# Fitting a minibinder to a cadherin domain of protocadherin-11

A proline in a surface loop, its rigid ring lying between a glycine and an aspartate, marks this site on a cadherin domain of human protocadherin-11 X-linked. More prolines follow in the same loop, and nearby strands carry leucines, threonines and a lysine. The binder is a helical miniprotein of 83 residues that meets the site mainly with its second and third helices.

Target sequence: TQSFVTVSIPENNSPGIQLTKVSAMDADSGPNAKINYLLGPDAPPEFSLDCRTGMLTVVKKLDREKEDKYLFTILAKDNGVPPLTSNVTVFVSIIDQNDNSPVF

Starting binder sequence: SRKMKKKMLKIQKIQSKNLRKNADKYLSDDKALQTRISYLERFLDFTEEQIKSPYASEKFLRMLLNLAANAIIRIMKAIKKNQ

Backbone model:
Amino acid sequence: TQSFVTVSIPENNSPGIQLTKVSAMDADSGPNAKINYLLGPDAPPEFSLDCRTGMLTVVKKLDREKEDKYLFTILAKDNGVPPLTSNVTVFVSIIDQNDNSPVF
Amino acid sequence: SRKMKKKMLKIQKIQSKNLRKNADKYLSDDKALQTRISYLERFLDFTEEQIKSPYASEKFLRMLLNLAANAIIRIMKAIKKNQ
């Protein structure tokens, strides 16, 4: 039914960090079954998706004070017969990794 | 049904026209907004393809149209903030 992927990343990330690789189940029902991935229109511009591999990448340094959570959709379509489509919801949480120091 | 898919295609065409009508304003330096518009344009093309397909379920098509509708609202709000 509905798929869900959760990823956590520290706020002081380097741009270009690969977060996760989404992977639709490939039924391989045809000789040229390939899977194409598409970011849903709710995806924020801080993320990029490789349409062939499904690799999700952060392309900007994330600012937890600006936005600490992201929720968006990724779609997948194969080239089988019939072509199958699916979707997954991605939840990205920005964590404060540098705030673990005991102070008192 | 075929009647339902005709109605859905009409809705998708209105969504595409609305976005394109505002596209000339998107020539600004706001790269984040340009990126959001680009995601929506590609998604609307995908949605049209899926509506025309005999294989997409009605539930899936409704989800696609709802995603596009919500994205248009967010983009229009972002355009107002940049004015």

All structures and changes in binding here are computed from modelled interfaces, and none is measured. Each mutant is made from the best design so far and compared with it.

## 1. Phe43Val

Problem: What happens when Phe43Val puts a small, branched side chain in the binder's second helix?

Solution: The mutant ranks far lower. Phe43 lies against the target's Pro41 and Leu75, linking the loop to a strand, whereas the valine mutant has no reliably predicted binding position. Valine is hydrophobic too, but probably too short to span these surfaces. Phenylalanine stays.

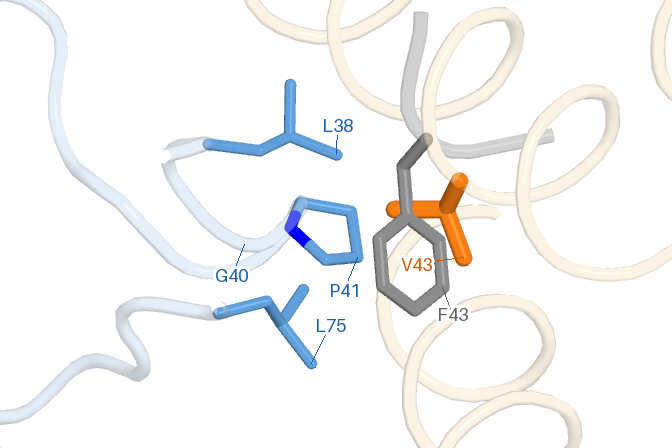
Phe43Val, with the mutant laid onto the earlier design's pose, shows the old side chain in gray, the new one in orange and the target's Leu38, Gly40, Pro41 and Leu75 in blue. Each close-up shows one of several predicted models, with close polar atoms joined by dashes; only those that persist from model to model count as bonds in the text.

## 2. Leu67Ser

Problem: How does the binder's third helix respond to the small polar residue introduced by Leu67Ser?

Solution: The modelled interface deteriorates. Leu67 rests on the target's Pro41, which serine only grazes. The binder's Phe60, Met63 and Arg74 also lose contact with the target's Leu75, Asn87 and Asp42, respectively. This suggests that leucine's nonpolar bulk helps seat the whole helix, and it is retained.

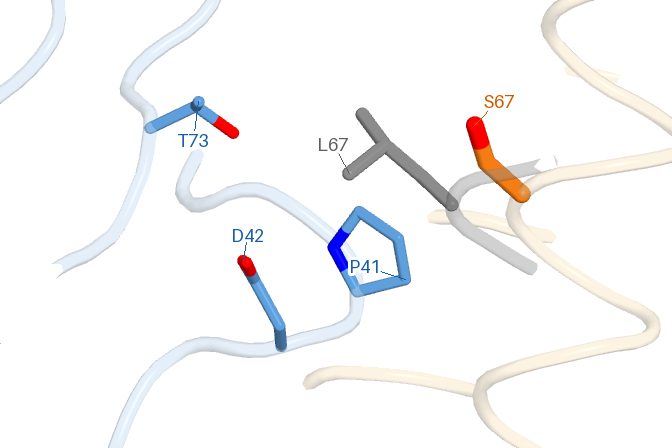
Leu67Ser is shown with the target's Pro41, Asp42 and Thr73.

## 3. Arg36His

Problem: Arg36His exchanges a long, charged side chain in the second helix for a compact ring. How does it fare?

Solution: It comes out behind in the prediction. Arg36 leans on the target's Pro45. Histidine keeps that contact, adds the target's Leu39, Ala43 and Pro44, and hydrogen-bonds to the backbone of Ala43, Pro44 and Phe47.

Elsewhere, the binder's Tyr39 gains a hydrogen bond to the target's Ser48 but leaves Ala43, and its Phe43 reaches the target's Leu38. The binder's Thr35 and Phe46 part from the target's Pro45 and Leu75, respectively. These losses may outweigh the gains, though the contacts alone do not settle it. Arginine stays.

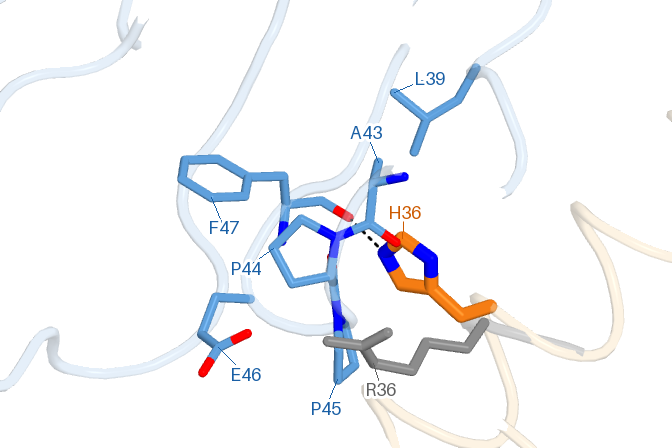
Arg36His, with the old binder laid onto the new pose, appears beside the target's Leu39, Ala43, Pro44, Pro45 and Phe47.

## 4. Phe43Tyr

Problem: What is the effect of Phe43Tyr, which adds a hydroxyl to this ring in the second helix?

Solution: The mutant is expected to be a weaker binder. Tyrosine still touches the target's Pro41 and Leu75 and adds Gly40, but the binder's Phe60 and Arg74 lose the target's Leu75 and Asp42, respectively. The hydroxyl may be awkward to accommodate in this nonpolar patch, nudging the neighbouring helix. Phe43 is kept.

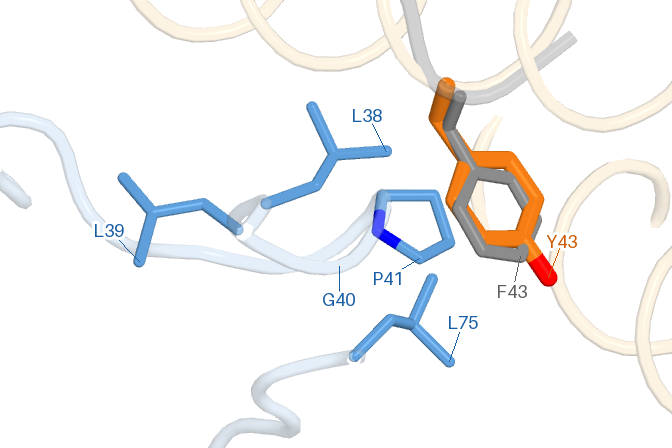
Phe43Tyr is shown among the target's Leu38, Leu39, Gly40, Pro41 and Leu75.

## 5. Ser38Gly

Problem: Does it matter when Ser38Gly removes a small side chain from the second helix?

Solution: The substitution is predicted to be deleterious. Neither residue makes a consistent contact with the target, so the contacts offer no explanation. Glycine's flexibility generally destabilizes helices, which could matter in one that carries so much of the interface. Serine remains.

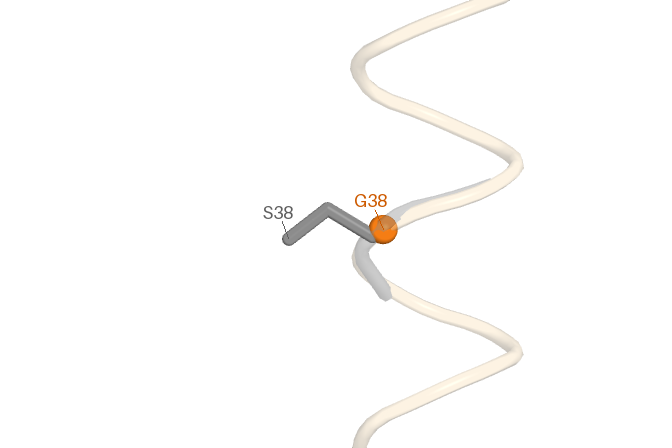
Ser38Gly is shown with no target residue near enough to draw.

## 6. Gln50Trp

Problem: What follows when Gln50Trp places a large aromatic group late in the second helix?

Solution: The modelled interface deteriorates sharply. Gln50 only brushes the target's Lys77 and Thr85, while tryptophan presses against both and against Pro83. However, the binder's Leu40, Phe60 and Met63 come away from the target's Pro41, Leu75 and Asn87, respectively. The bulky ring seems to win local contact by disturbing the fit elsewhere, and it is not adopted.

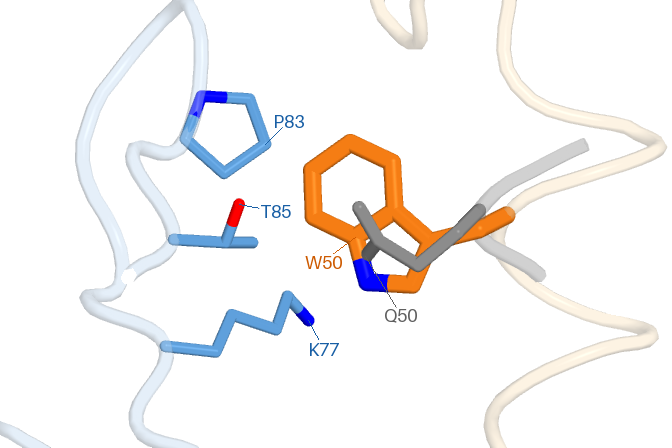
Gln50Trp is shown with the target's Lys77, Pro83 and Thr85.

## 7. Gln50Glu

Problem: Gln50Glu makes the same position negative with little change in size. How does this mutant rank?

Solution: It ranks higher. Where glutamine made only glancing contact, Glu50 forms a salt bridge with the target's Lys77. The binder's Glu49 gives up its own bridge to that lysine, so the pairing moves along the helix. Position 50 plausibly presents the carboxylate at a better distance or angle. This mutant becomes the best design so far.

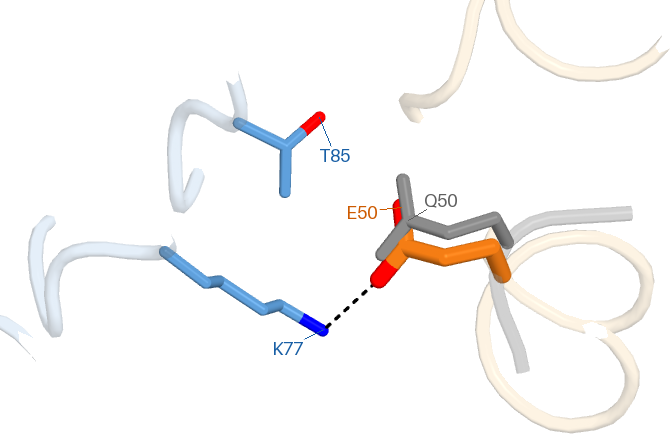
Gln50Glu is shown with the target's Lys77 and Thr85.

## 8. Thr35Ala

Problem: How does the design respond when Thr35Ala trims a second-helix side chain to a methyl group?

Solution: The mutant falls far behind in the prediction. Thr35 sits against the target's Pro45, and with alanine the binder has no dependable placement. Alanine suits helices, so the cost more likely comes from lost coverage of the proline, although one small contact hardly explains so large an effect. Thr35 stays.

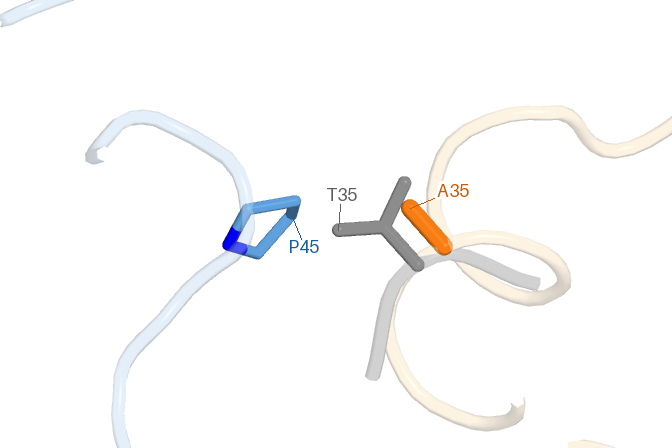
Thr35Ala is shown beside the target's Pro45.

## 9. Leu64Phe

Problem: What does Leu64Phe, an aliphatic-to-aromatic substitution in the third helix, do to the design?

Solution: It is predicted to be roughly neutral. Both side chains contact the target's Leu75. The binder's Phe60 shifts from that leucine to the target's Ser86, and its Glu50 gains a hydrogen bond to the target's Thr85. The larger hydrophobe apparently redistributes contacts without a net benefit, so Leu64 is retained.

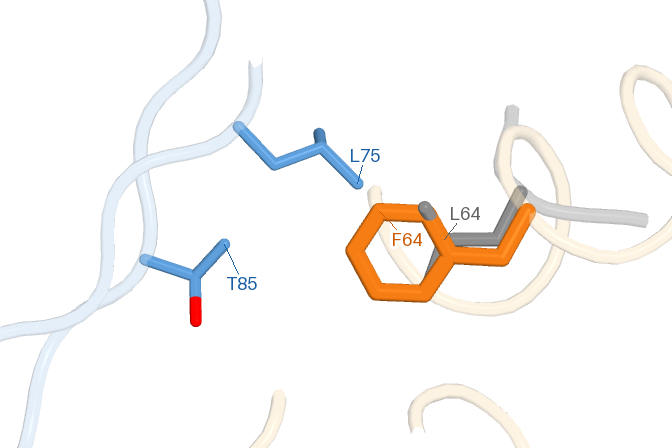
Leu64Phe is shown with the target's Leu75 and Thr85.

## 10. Phe46Ser

Problem: What is the outcome of Phe46Ser, which replaces a ring in the second helix with a short polar group?

Solution: The mutant is expected to be a much weaker binder. Phe46 covers the target's Leu38, Leu75 and Lys77, whose long side chain offers nonpolar surface as well as charge. The serine mutant yields no trustworthy model of the complex, probably because this strand surface is left uncovered. Phenylalanine is kept.

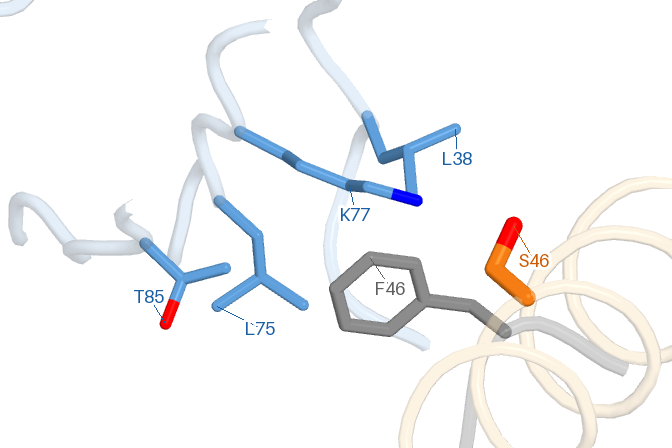
Phe46Ser is shown with the target's Leu38, Leu75, Lys77 and Thr85.

## 11. Leu67Pro

Problem: How does Leu67Pro, which puts a cyclic nonpolar residue in the third helix, compare?

Solution: It ranks far lower. Leucine's contact with the target's Pro41 gives way to a complex whose arrangement is uncertain. Like serine, proline lacks leucine's reach. It also cannot donate a backbone hydrogen bond and tends to kink helices, which may explain the heavier penalty. Leu67 stays.

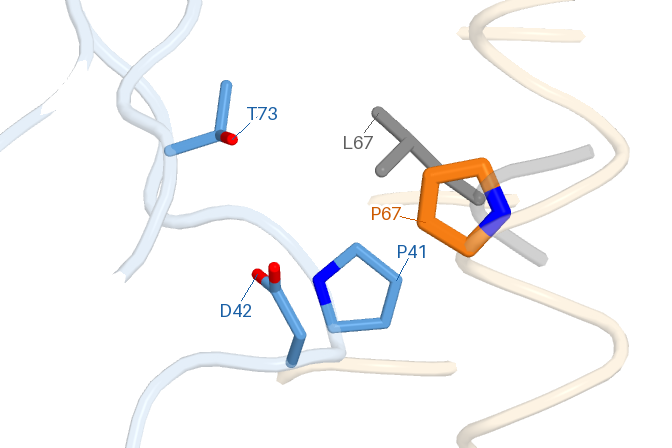
Leu67Pro is shown with the target's Pro41, Asp42 and Thr73.

## 12. Phe43Leu

Problem: What happens when Phe43Leu supplies a hydrophobic side chain longer than valine to the second helix?

Solution: The substitution is predicted to be strongly deleterious. Phenylalanine bridges the target's Pro41 and Leu75, but with leucine no convincing bound arrangement emerges. Hydrophobicity alone appears insufficient. Tyrosine's milder penalty suggests that a broad, flat ring is what fits here, and Phe43 remains.

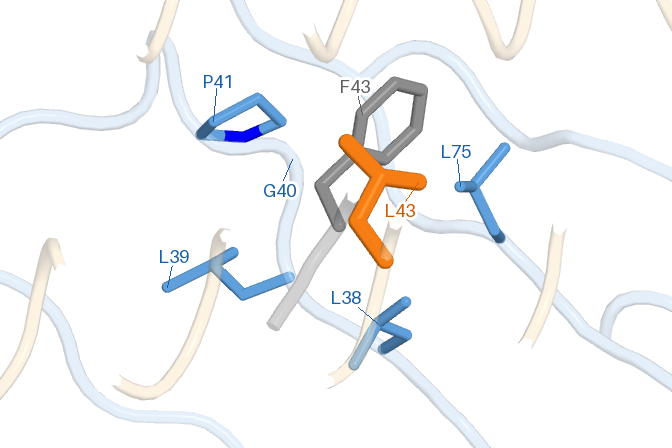
Phe43Leu is shown among the target's Leu38, Leu39, Gly40, Pro41 and Leu75.

## 13. Phe43Val

Problem: How does Phe43Val fare in a binder that now carries Glu50?

Solution: It again comes out far behind in the prediction. Without the ring that meets the target's Pro41 and Leu75, the binder's position is once more unresolved. The relocated salt bridge does not seem to compensate for missing nonpolar contact, so phenylalanine stays.

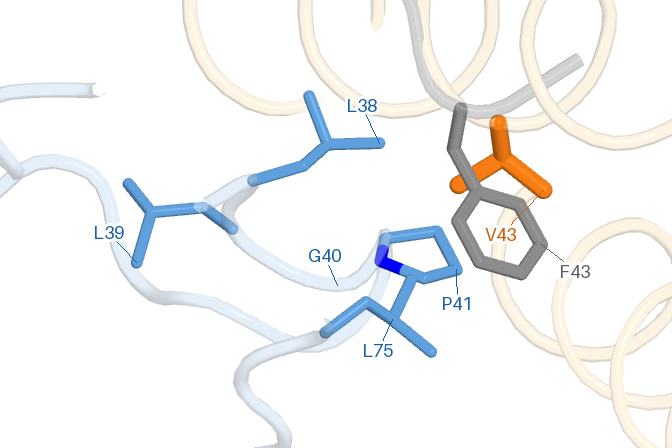
Phe43Val, with the mutant laid onto the earlier design's pose, appears with the target's Leu38, Leu39, Gly40, Pro41 and Leu75.

## 14. Tyr39Arg

Problem: Tyr39Arg trades an aromatic residue in the second helix for a long, positive one. What results?

Solution: The modelled interface improves. The binder's Tyr39 touches the target's Leu39 and Ala43 and hydrogen-bonds to the backbone of Phe47. Arginine runs along the target's Leu39, Gly40 and Pro41, keeps the Phe47 bond and adds bonds to the backbone of Ala43 and Pro44. The binder's Leu67 also gains contact with the target's Asp42.

Arginine's guanidinium group can donate hydrogen bonds in several directions, which likely suits the loop's backbone carbonyls. The mutant, carrying Arg39 and Glu50, is now the best design so far.

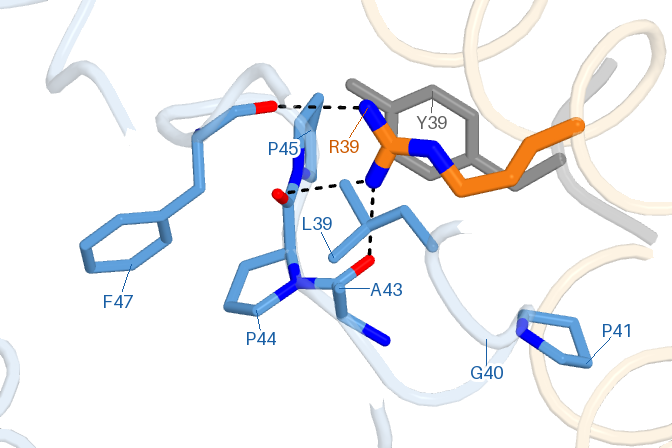
Tyr39Arg is shown with the target's Leu39, Gly40, Pro41, Ala43, Pro44, Pro45 and Phe47.

## 15. Ala56Ser

Problem: What is the effect of Ala56Ser, which adds a hydroxyl in the loop between the second and third helices?

Solution: The ranking is essentially unchanged. Neither residue engages the target consistently. The binder's Arg39 loses contact with the target's Gly40 and Pro41 but keeps its backbone hydrogen bonds, hinting that those bonds matter more. Ala56 is retained.

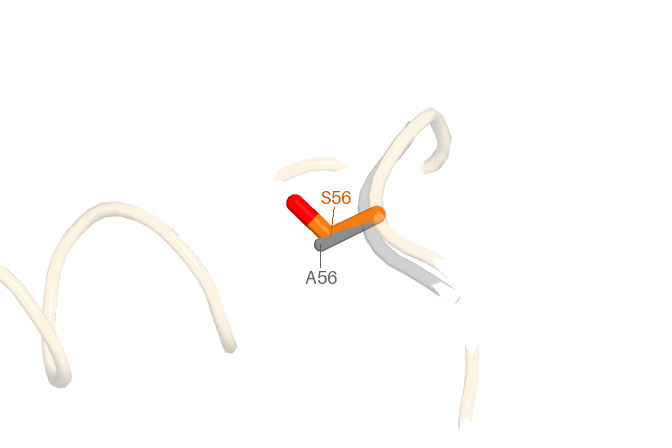
Ala56Ser is shown with no target residue within drawing range.

## 16. Arg39Trp

Problem: How does the design fare when Arg39Trp brings a large ring system to this second-helix position?

Solution: The mutant ranks much lower. Tryptophan lies against the target's Leu39, Ala43, Pro44 and Pro45, but arginine's hydrogen bonds to the backbone of Ala43, Pro44 and Phe47 disappear. Even tyrosine bonded to Phe47. Covering this loop without satisfying its polar backbone seems a poor exchange, and Arg39 stays.

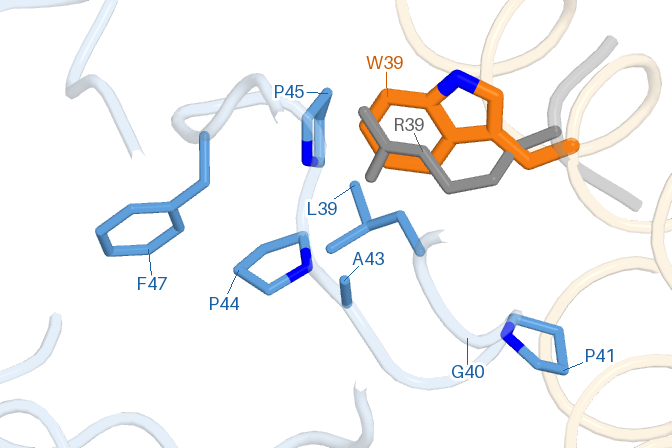
Arg39Trp is shown with the target's Leu39, Gly40, Pro41, Ala43, Pro44, Pro45 and Phe47.

## 17. Arg39Lys

Problem: Arg39Lys keeps the positive charge but changes the group that bears it. How does it compare?

Solution: A much weaker binder is expected. Lysine loses arginine's backbone hydrogen bonds and only skims the target's Pro45. The binder's Ala32 and Thr35 also leave that proline, and its Phe46 leaves the target's Lys77. Arginine's advantage therefore seems to lie in reach and bonding geometry more than in charge. Arg39 is kept.

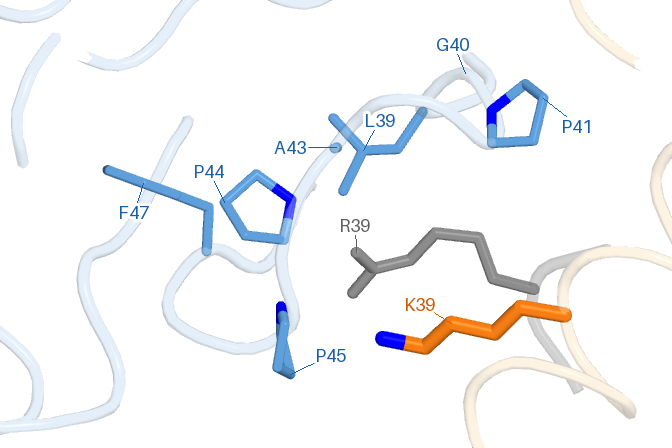
Arg39Lys is shown with the target's Leu39, Gly40, Pro41, Ala43, Pro44, Pro45 and Phe47.

## What this target wants from a binder

The best design overall carries Tyr39Arg+Gln50Glu. It ranks far higher than the starting binder, and its interface is predicted with confidence.

Final binder sequence: SRKMKKKMLKIQKIQSKNLRKNADKYLSDDKALQTRISRLERFLDFTEEEIKSPYASEKFLRMLLNLAANAIIRIMKAIKKNQ

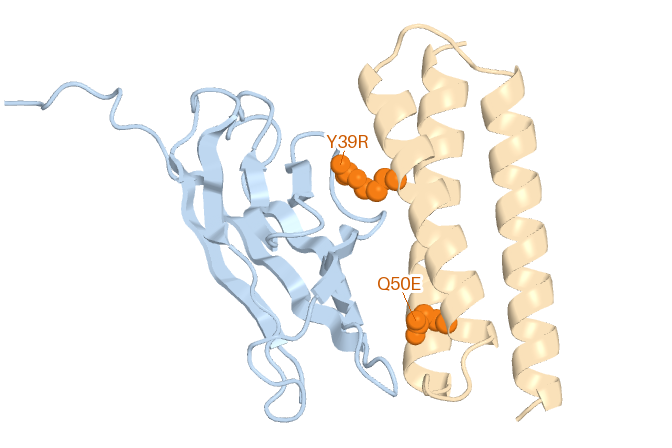
The final complex shows the target in pale blue, the binder in pale orange and the side chains that differ from the start as orange spheres.

The predictions favor a nonpolar centre over the target's Pro41 and Leu75. On the binder, this means phenylalanine at 43 to bridge them, phenylalanine at 46 to cover the target's Leu38, Leu75 and Lys77, and leucine at 67 against Pro41. Binder position 64 accepts leucine or phenylalanine. The binder's Leu40, Tyr55, Phe60, Met63, Ala71 and Arg74 extend the modelled interface, but their individual contributions are untested.

Around that centre, the predictions favor well-placed polar groups. Arginine at binder position 39 bonds to the target's backbone at Ala43, Pro44 and Phe47. Glutamate at 50 pairs with the target's Lys77 and, in the final model, hydrogen-bonds to Thr85. The binder's Thr35 and Arg36 are preferred beside the target's Pro45.

The predictions argue against shrinking binder positions 35, 43, 46 or 67, and against histidine at 36, tyrosine at 43, lysine at 39 and tryptophan at 39 or 50. They also disfavor helix-disrupting residues such as glycine at 38 and proline at 67, and substitutions that gain local contact while loosening the rest of the interface.